Varying a nanobody against EthD

The target is the ethyl tert-butyl ether degradation protein EthD from Pseudomonadota: MINLTVLYPQPDDVEKFESDYADHIKLFHKRTGLPNDVKPYTVTRFAHGPQGKPPYYLMFSMPFDSAEALELAMTSPGMQAVAADVNRISTWGAPTVLIGQSD

The starting nanobody, numbered sequentially along its chain, is: EVQLQASGGGFVQPGGSLRLSCAASGAISSAWFSGWFRQAPGKEREFVSAILASSPNRHYYADSVKGRFTISRDNSKNTVYLQMNSLRAEDTATYYCAWNLLDSSGDYSWYWGQGTQVTVSS

Folding the sequences together gives this model.
Amino acid sequence: MINLTVLYPQPDDVEKFESDYADHIKLFHKRTGLPNDVKPYTVTRFAHGPQGKPPYYLMFSMPFDSAEALELAMTSPGMQAVAADVNRISTWGAPTVLIGQSD
Amino acid sequence: EVQLQASGGGFVQPGGSLRLSCAASGAISSAWFSGWFRQAPGKEREFVSAILASSPNRHYYADSVKGRFTISRDNSKNTVYLQMNSLRAEDTATYYCAWNLLDSSGDYSWYWGQGTQVTVSS
């Protein structure tokens, strides 16, 4: 599996971030055409870490079957609009975007 | 051009089973999801089930069909199946096979096959 992961830094205003993130997810479903029941991603929120407040607040992770599948999706106009929207909502620091392979 | 050919509909009594199939041909290499939607007379088309194009373990169901319907895919034949068990009168609908593919603009959209009628009645 090839995983697209986006890590968002801790926001100063969690309520604003959550509102913006909800709109971001709505944009994802709008631009992909996927029904709300079809969620090919996971969202993890980090409450705390062993060394205090963790460096990230929210992790988005979406698996793809292959690097080719990821490339096709990420070059689509809809997914590019979603990717650009990440910069709008991550105003408290640059998001970290990772592409990884899992066993 | 993509062609989707759905089959397996029919008339069945409540509690019965049917298996739908949909073979896809043509420009399907961009497929992200495939699945099934349905539309009863006078109602809007609704989501039934979807499966990730190349991973049979990544599948989704509408709440109304969970535990009764099973989606599967044969990647060697580019065919998606819907096993429908414990059928109820409210499952009566035209069932549409659908593939989520890149359109001419390079964006994802659902491409629809012809519907197949499923009628559940005594």
């Amino acid at each position: 599996m090839i995983n697209l992961t986006v890590l968002y830094p801790q926001p100063d205003d969690v309520e604003k971030f959550e509102s913006d993130y909800a709109d971001h997810i709505k944009l994802f479903h709008k631009r992909t055409g996927l029904p709300n029941d079809v969620k090919p991603y996971t969202v993890t929120r980090f409450a705390h870490g062993p060394q205090g407040k963790p460096p990230y607040y929210l992790m988005f992770s979406m698996p793809f079957d292959s690097a080719e599948a990821l490339e096709l999706a990420m070059t689509s106009p809809g997914m590019q609009a979603v990717a650009a929207d990440v910069n709008r909502i991550s105003t408290w620091g640059a998001p970290t975007v990772l592409i990884g392979q899992s066993d | 051009e993509v062609q989707l050919q759905a089959s397996g509909g029919g008339f069945v009594q409540p509690g019965g089973s049917l298996r739908l199939s949909c073979a896809a041909s043509g420009a399907i290499s961009s497929a992200w999801f495939s699945g099934w939607f349905r539309q009863a007379p006078g109602k809007e088309r609704e989501f039934v089930s979807a499966i990730l194009a190349s991973s049979p373990n990544r599948h989704y169901y509408a709440d109304s069909v969970k535990g009764r319907f099973t989606i599967s895919r044969d990647n060697s034949k580019n065919t998606v199946y819907l096993q429908m068990n414990s059928l109820r009168a409210e499952d009566t609908a035209t069932y549409y096979c659908a593939w989520n593919l890149l359109d001419s603009s390079g964006d994802y959209s659902w491409y629809w096959g012809q519907g197949t009628q499923v009628t559940v009645s005594s």

All structures and binding effects described here are computed predictions, and none comes from an experiment.

The first variant combines S30N, S54G and R58K. The binder's S30 grazes target L72, S54 rests against target D65 with side-chain and backbone hydrogen bonds, and R58 lies on target P63. It outperforms the start in silico and becomes the current lead. N30 still grazes L72, G54 keeps only the backbone bond, and K58 hardly reaches P63. With contacts only lost, the interface offers no clear explanation.

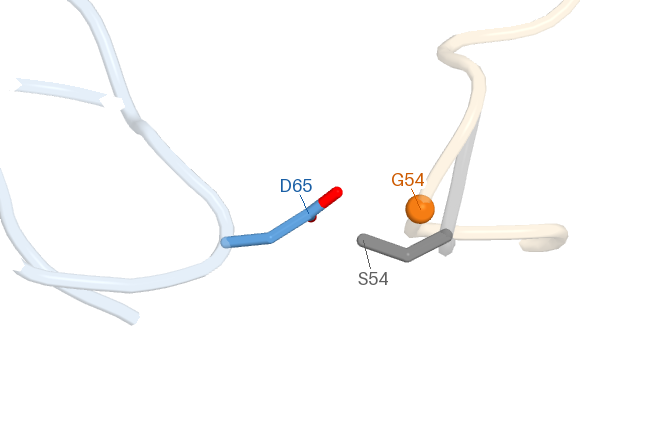
S54G beside target D65, with the old side chain gray, the new one orange and target residues blue. The close-ups each come from a single predicted structure, whose polar contacts are dashed; the text counts only contacts that most of the models share.

Next come I28T, F33M and L52N. The binder's I28 has no stable contact, F33 in CDR1 covers target L34, V38 and P40, and L52 skims target D65. This variant underperforms the current lead in silico. M33 reaches the same hydrophobic patch, T28 and N52 stay clear, and binder P56 picks up target M1. A flexible methionine may fill the patch less well than a flat ring.

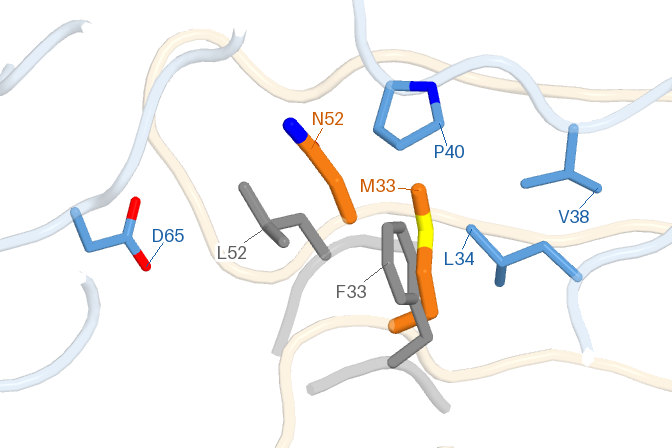
F33M and L52N with target L34, V38, P40 and D65.

Another variant takes just I28T and F33M, again replacing the noncontacting isoleucine and the ring on the target's hydrophobic patch. The pair is predicted to be severely damaging. M33 holds target L34 and V38 but loses P40. Since only L52N separates this from the previous variant, that swap appears to soften the loss.

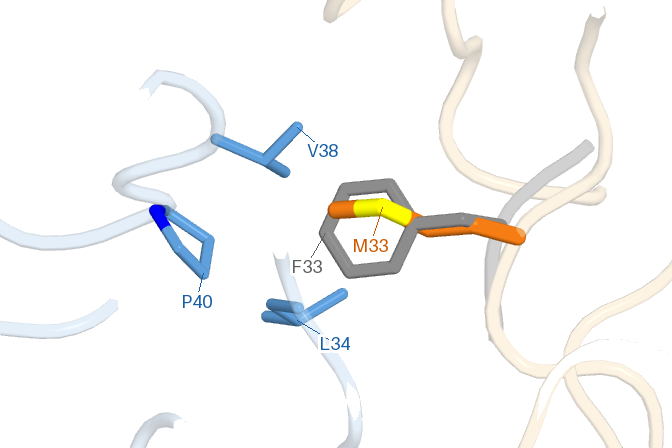
F33M against target L34, V38 and P40.

F33M is then paired with A31V, at a neighboring binder alanine with no lasting target contact. The variant underperforms badly in silico, and no reliable complex emerges. Suspicion falls on the missing ring, the change these recent variants share.

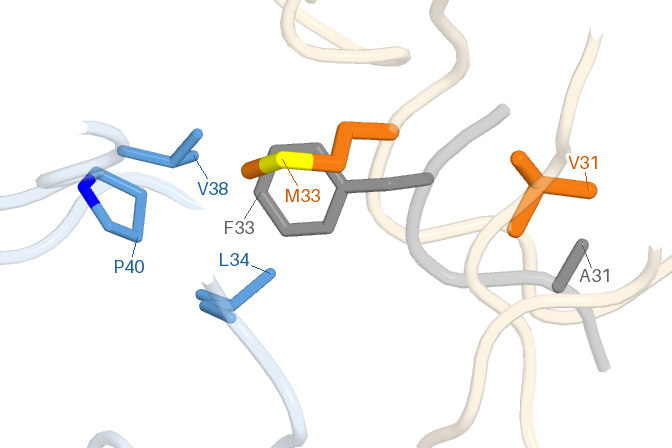
F33M and A31V near target L34, V38 and P40.

In CDR3, D107Q and Y108N replace an aspartate that forms a salt bridge with target R31 and a tyrosine that brushes target R31, T32, L72, A73 and S76. Together they are predicted to be highly damaging, leaving the binder's placement uncertain. Losing the charge pair, the broad aromatic surface or both could be responsible.

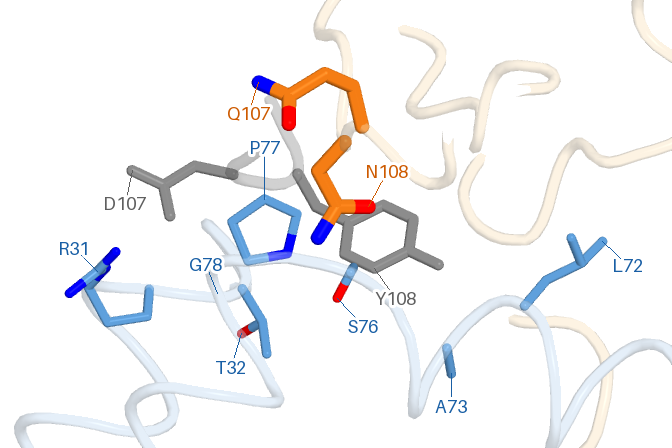
D107Q and Y108N with target R31, T32, L72, A73, S76, P77 and G78.

N100G and L102N alter the same binder loop, where N100 hydrogen-bonds to the backbone of target T32 and L102 leans on target L72. They are predicted to be tolerated, scoring about level, and the current lead stays. G100 loses its contact, while N102 only grazes L72 and S76. Binder F33 trades target V38 and P40 for P35, Y60 stops packing on target K39, L52 reaches target P40, and G54 bonds backbone to backbone with target D65. This rearrangement may offset the losses.

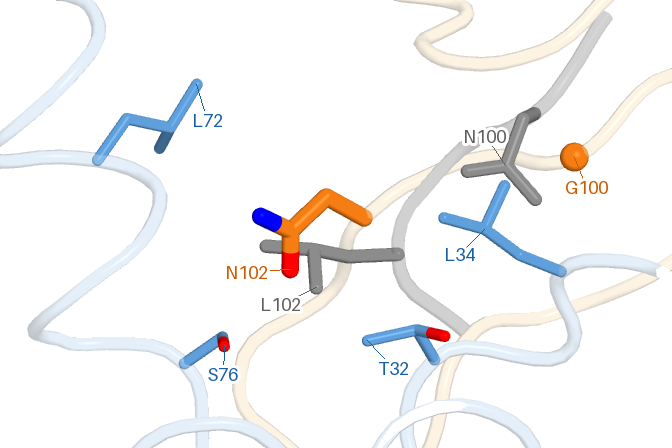
N100G and L102N with target T32, L34, L72 and S76.

The next set is F33M, G54S and S104Y. It changes the binder's ring on target L34, V38 and P40, the glycine whose backbone bonds to target D65, and a serine without a stable partner. It underperforms by a wide margin in silico and yields no trustworthy pose. Losing F33 is again a plausible cause, though the other swaps may contribute.

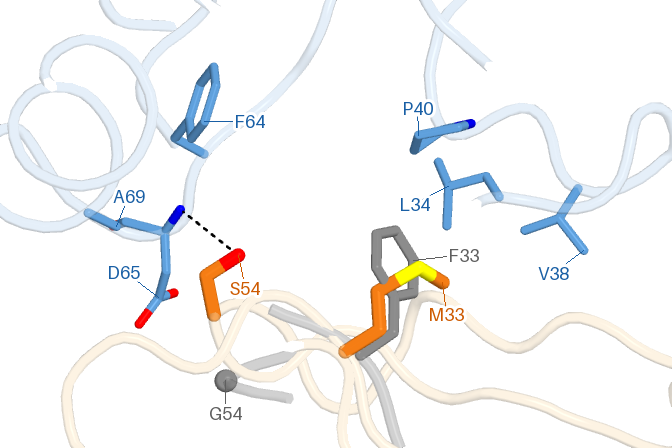
F33M and G54S with target L34, V38, P40, F64, D65 and A69.

S55K, S105L and S109L replace peripheral binder serines: S55 skims target M1 and D65, S105 skims target P77, and S109 has no regular contact. The combination is predicted to be very damaging, with no dependable docking. Such faint contacts do not explain it, although larger side chains might disturb the loops.

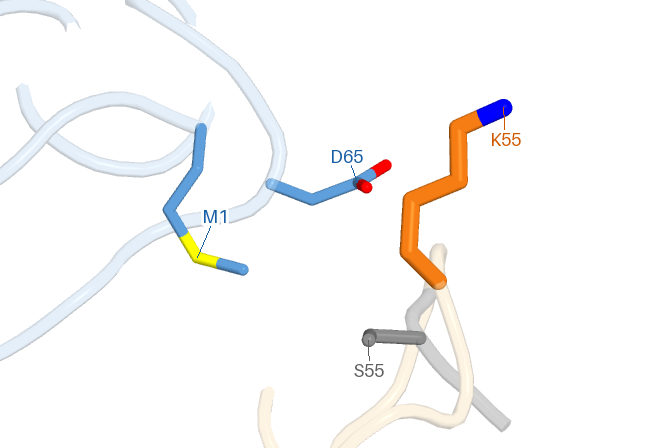
S55K near target M1 and D65.

With W32Y and L102P, the binder gives up a tryptophan nestled against target F28, T32 and L34 and the leucine on target L72. This strongly underperforms in silico, and the complex cannot be placed with confidence. Tyrosine offers less nonpolar surface, and proline may force CDR3 out of shape.

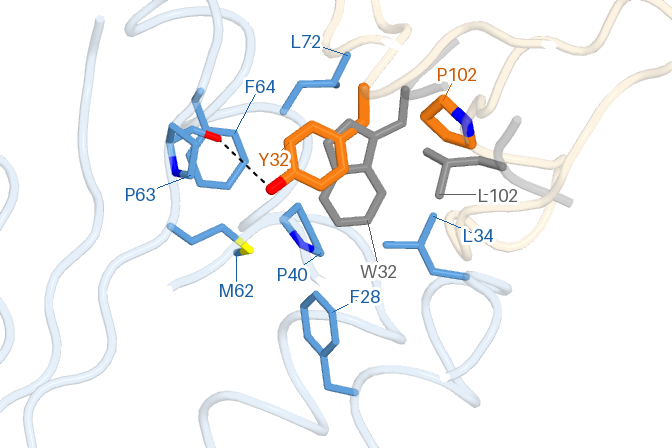
W32Y and L102P with target F28, L34, P40, M62, P63, F64 and L72.

N30S, F33N and D107N follow, changing the binder's light touch on target L72, its ring on the hydrophobic patch and its salt bridge to target R31. The predicted effect is damaging. The pose shifts, S30 loses contact and N33 only brushes target L34, while N107 still packs against R31 and hydrogen-bonds to it. Binder W32 leaves target T32 and L34, L52 moves onto target V38 and P40, and G54 pairs backbones with target D65. A small polar residue at 33 probably suits this greasy surface poorly.

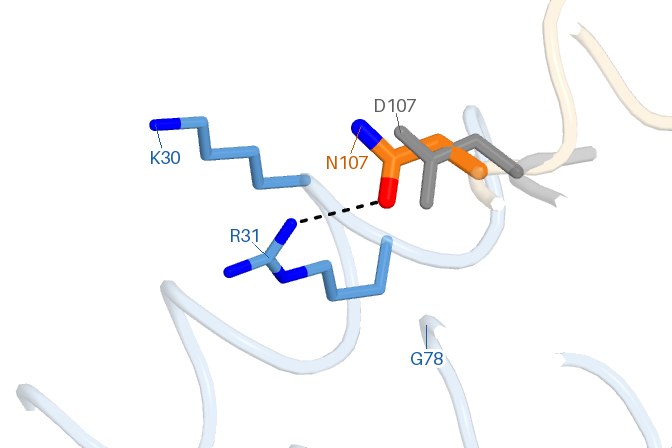
D107N with target K30, R31 and G78.

W32A, Y108L and S109L remove the binder's tryptophan from target F28, T32 and L34, the tyrosine skimming the target around A73, and a noncontacting serine. They are predicted to be heavily damaging, and no convincing pose remains. Alanine would leave most of the tryptophan's space empty, one likely contributor.

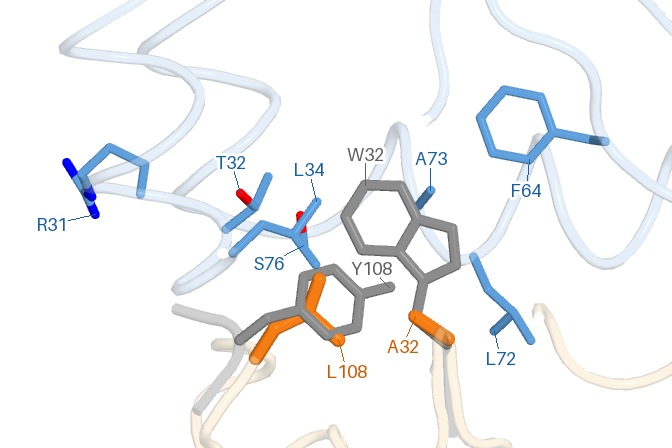
W32A and Y108L with target R31, T32, L34, F64, L72, A73 and S76.

W32F, F33M and G54S change both CDR1 aromatics, which flank target L34, and the glycine bonded to target D65. The variant underperforms in silico. F32 touches target L34 and M62 but loses F28 and T32, and M33 loses target P40, which binder L52 picks up. S54 meets target F64 and bonds to the D65 backbone. Phenylalanine seems to cover only part of the tryptophan's site.

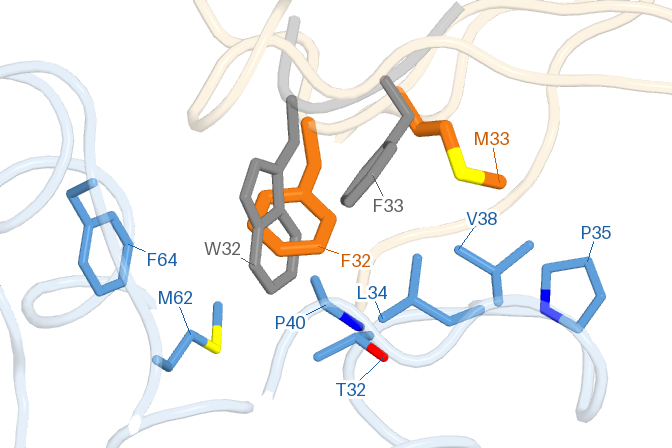
W32F and F33M with target T32, L34, P35, V38, P40, M62 and F64.

N100S and L102E revisit the binder's hydrogen bond to target T32 and its packing on target L72. The prediction is that they are severely damaging. S100 merely grazes target T32 and G33, and E102 leaves L72 to brush target P77. Because the earlier neutral pair was tolerated, a charge beside this nonpolar surface may be the problem, though the serine cannot be excluded.

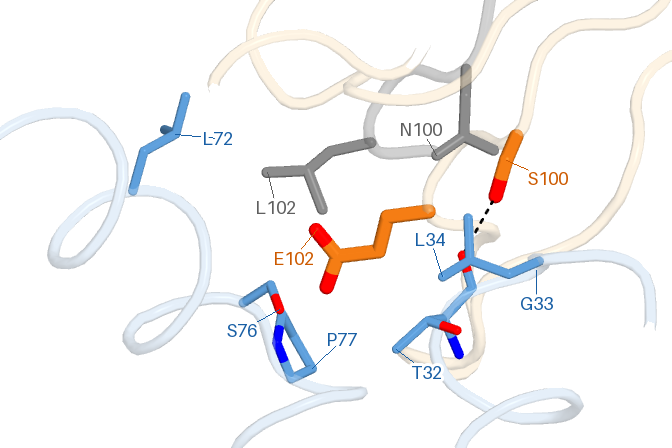
N100S and L102E with target T32, G33, L34, L72, S76 and P77.

A31V, L52N and N57S involve binder residues with little part in the interface, only L52 skimming target D65. They are predicted to be advantageous, and all carry forward into the current lead. None of the new side chains makes stable contact, and binder D63 now sits near the like-charged target D37. The contacts do not account for the gain, but it agrees with the earlier hint favoring L52N.

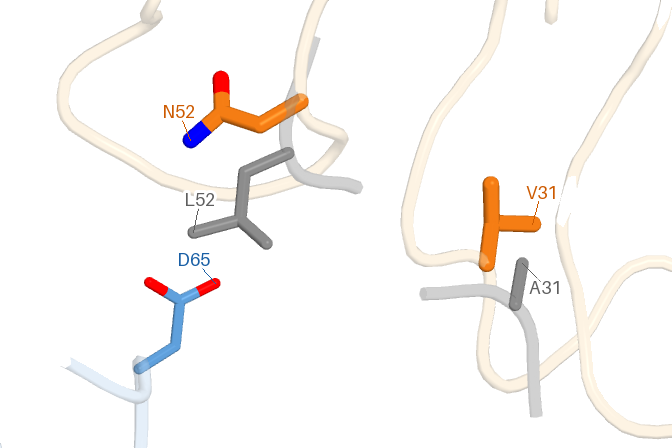
L52N and A31V, with target D65.

Next are K58D, S105G and D107F. Binder K58 grazes target P63 and S105 grazes target P77, while D107 in this lead bridges to target R31, packs on P77 and hydrogen-bonds to the G78 backbone. The variant underperforms sharply in silico. F107 only rests on G78, D58 brushes target P40 and G105 loses contact. Binder N30 settles on target L72 and D63 moves away from target D37, but these probably cannot repay the lost polar bonds.

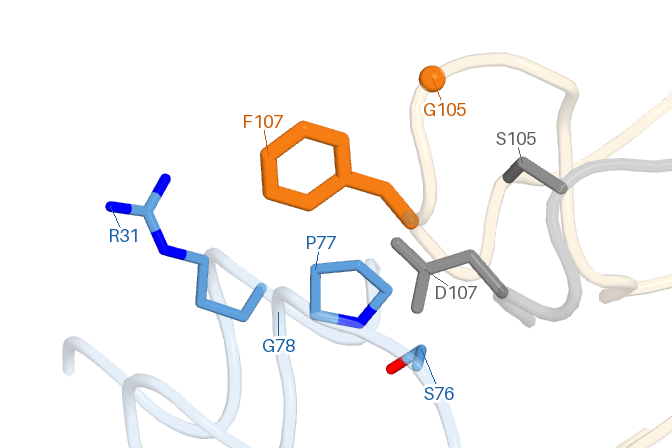
D107F and S105G with target R31, S76, P77 and G78.

N30L, N100G and Y108L replace binder residues that respectively graze target L72, bond to the target T32 backbone and now pack on target A73. They are predicted to be highly damaging, with no credible binding pose. N100G was tolerated in another combination, so the leucines are the likelier culprits, especially as every variant lacking Y108 has fared badly.

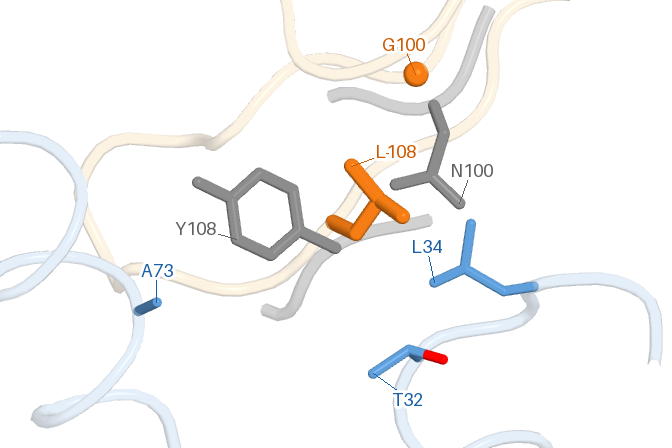
Y108L and N100G with target T32, L34 and A73.

G54A and D107E each add a carbon, to the binder glycine now just touching target D65 and to the aspartate engaging target R31, P77 and G78. This underperforms the current lead in silico. Yet E107 keeps all those interactions and A54 packs on D65. Contacts alone do not explain the loss; the longer acid may fit less comfortably, or CDR2 may prefer glycine's flexibility.

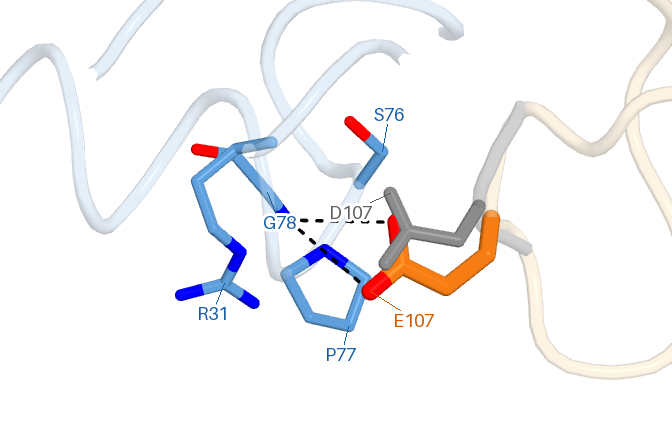
D107E with target R31, S76, P77 and G78.

I28T returns alongside S105I, changing a noncontacting binder isoleucine and a serine at the edge of target P77. The pair outperforms the current lead in silico and replaces it. T28 stays clear and I105 still barely reaches P77, but binder D63 no longer lies near target D37. Relief of that repulsion may help, though neither swap can be credited alone.

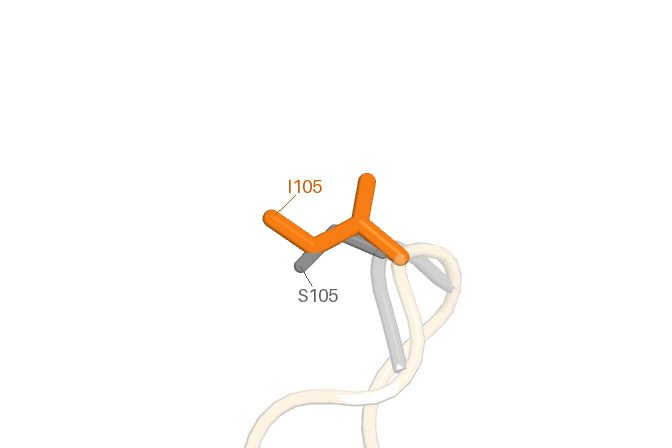
S105I, with no target residue close enough to be drawn.

N30Y, G54S and D107V change the binder's light contacts with target L72 and D65 and its aspartate at target R31, P77 and G78. The outcome is predicted to be very damaging. Y30 spreads over target E68, A69 and L72, S54 packs on D65 and hydrogen-bonds to it, and binder W32 gains target M62. V107, however, keeps only P77, so losing the salt bridge and backbone bond probably outweighs the added contacts.

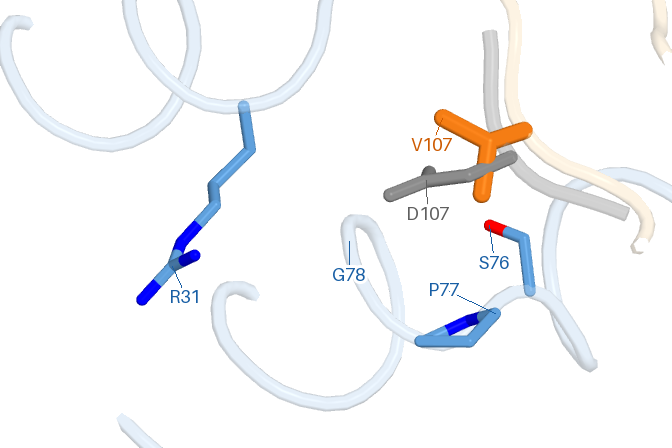
D107V with target R31, S76, P77 and G78.

The best design carries I28T, S30N, A31V, L52N, S54G, N57S, R58K and S105I, and far outperforms the start in silico, with a confidently modelled interface: EVQLQASGGGFVQPGGSLRLSCAASGATSNVWFSGWFRQAPGKEREFVSAINAGSPSKHYYADSVKGRFTISRDNSKNTVYLQMNSLRAEDTATYYCAWNLLDSIGDYSWYWGQGTQVTVSS

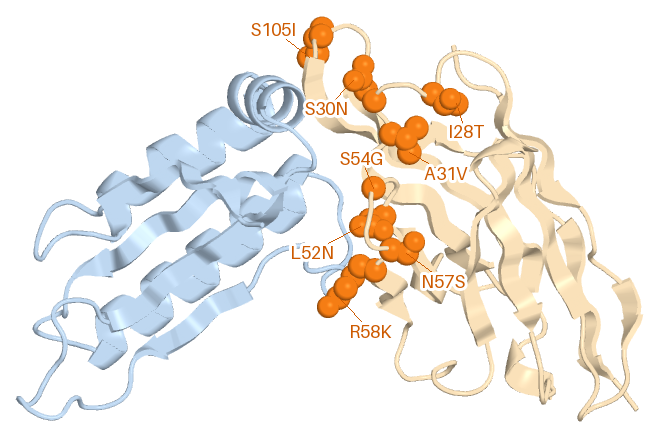
The final complex, with the target pale blue, the binder pale orange and side chains that differ from the start as orange spheres.

The predictions favor a binder that covers the target's loop from L34 to P40 with aromatic side chains. Binder W32 lies on target T32, L34 and P40, and F33 on target L34, V38 and P40. Framework F37, F47 and Y60, never varied here, extend the cover over target P35, D37, V38 and K39, with Y60 also bonding to the K39 backbone. In CDR3, the models prefer a short acid at 107 for target R31 and the G78 backbone, tyrosine at 108 on target A73, and an uncharged residue at 102 beside target L72. Binder W110 and N100 bond to the backbones of target G33 and T32, although N100 appears replaceable in some settings.

The predicted gains come from swaps around the rim that leave this core intact. Since swaps came in groups, individual assignments remain inferences, but the predictions argue against shrinking W32, replacing F33 or Y108, putting glutamate or proline at 102, or giving up D107 in exchange for extra packing elsewhere.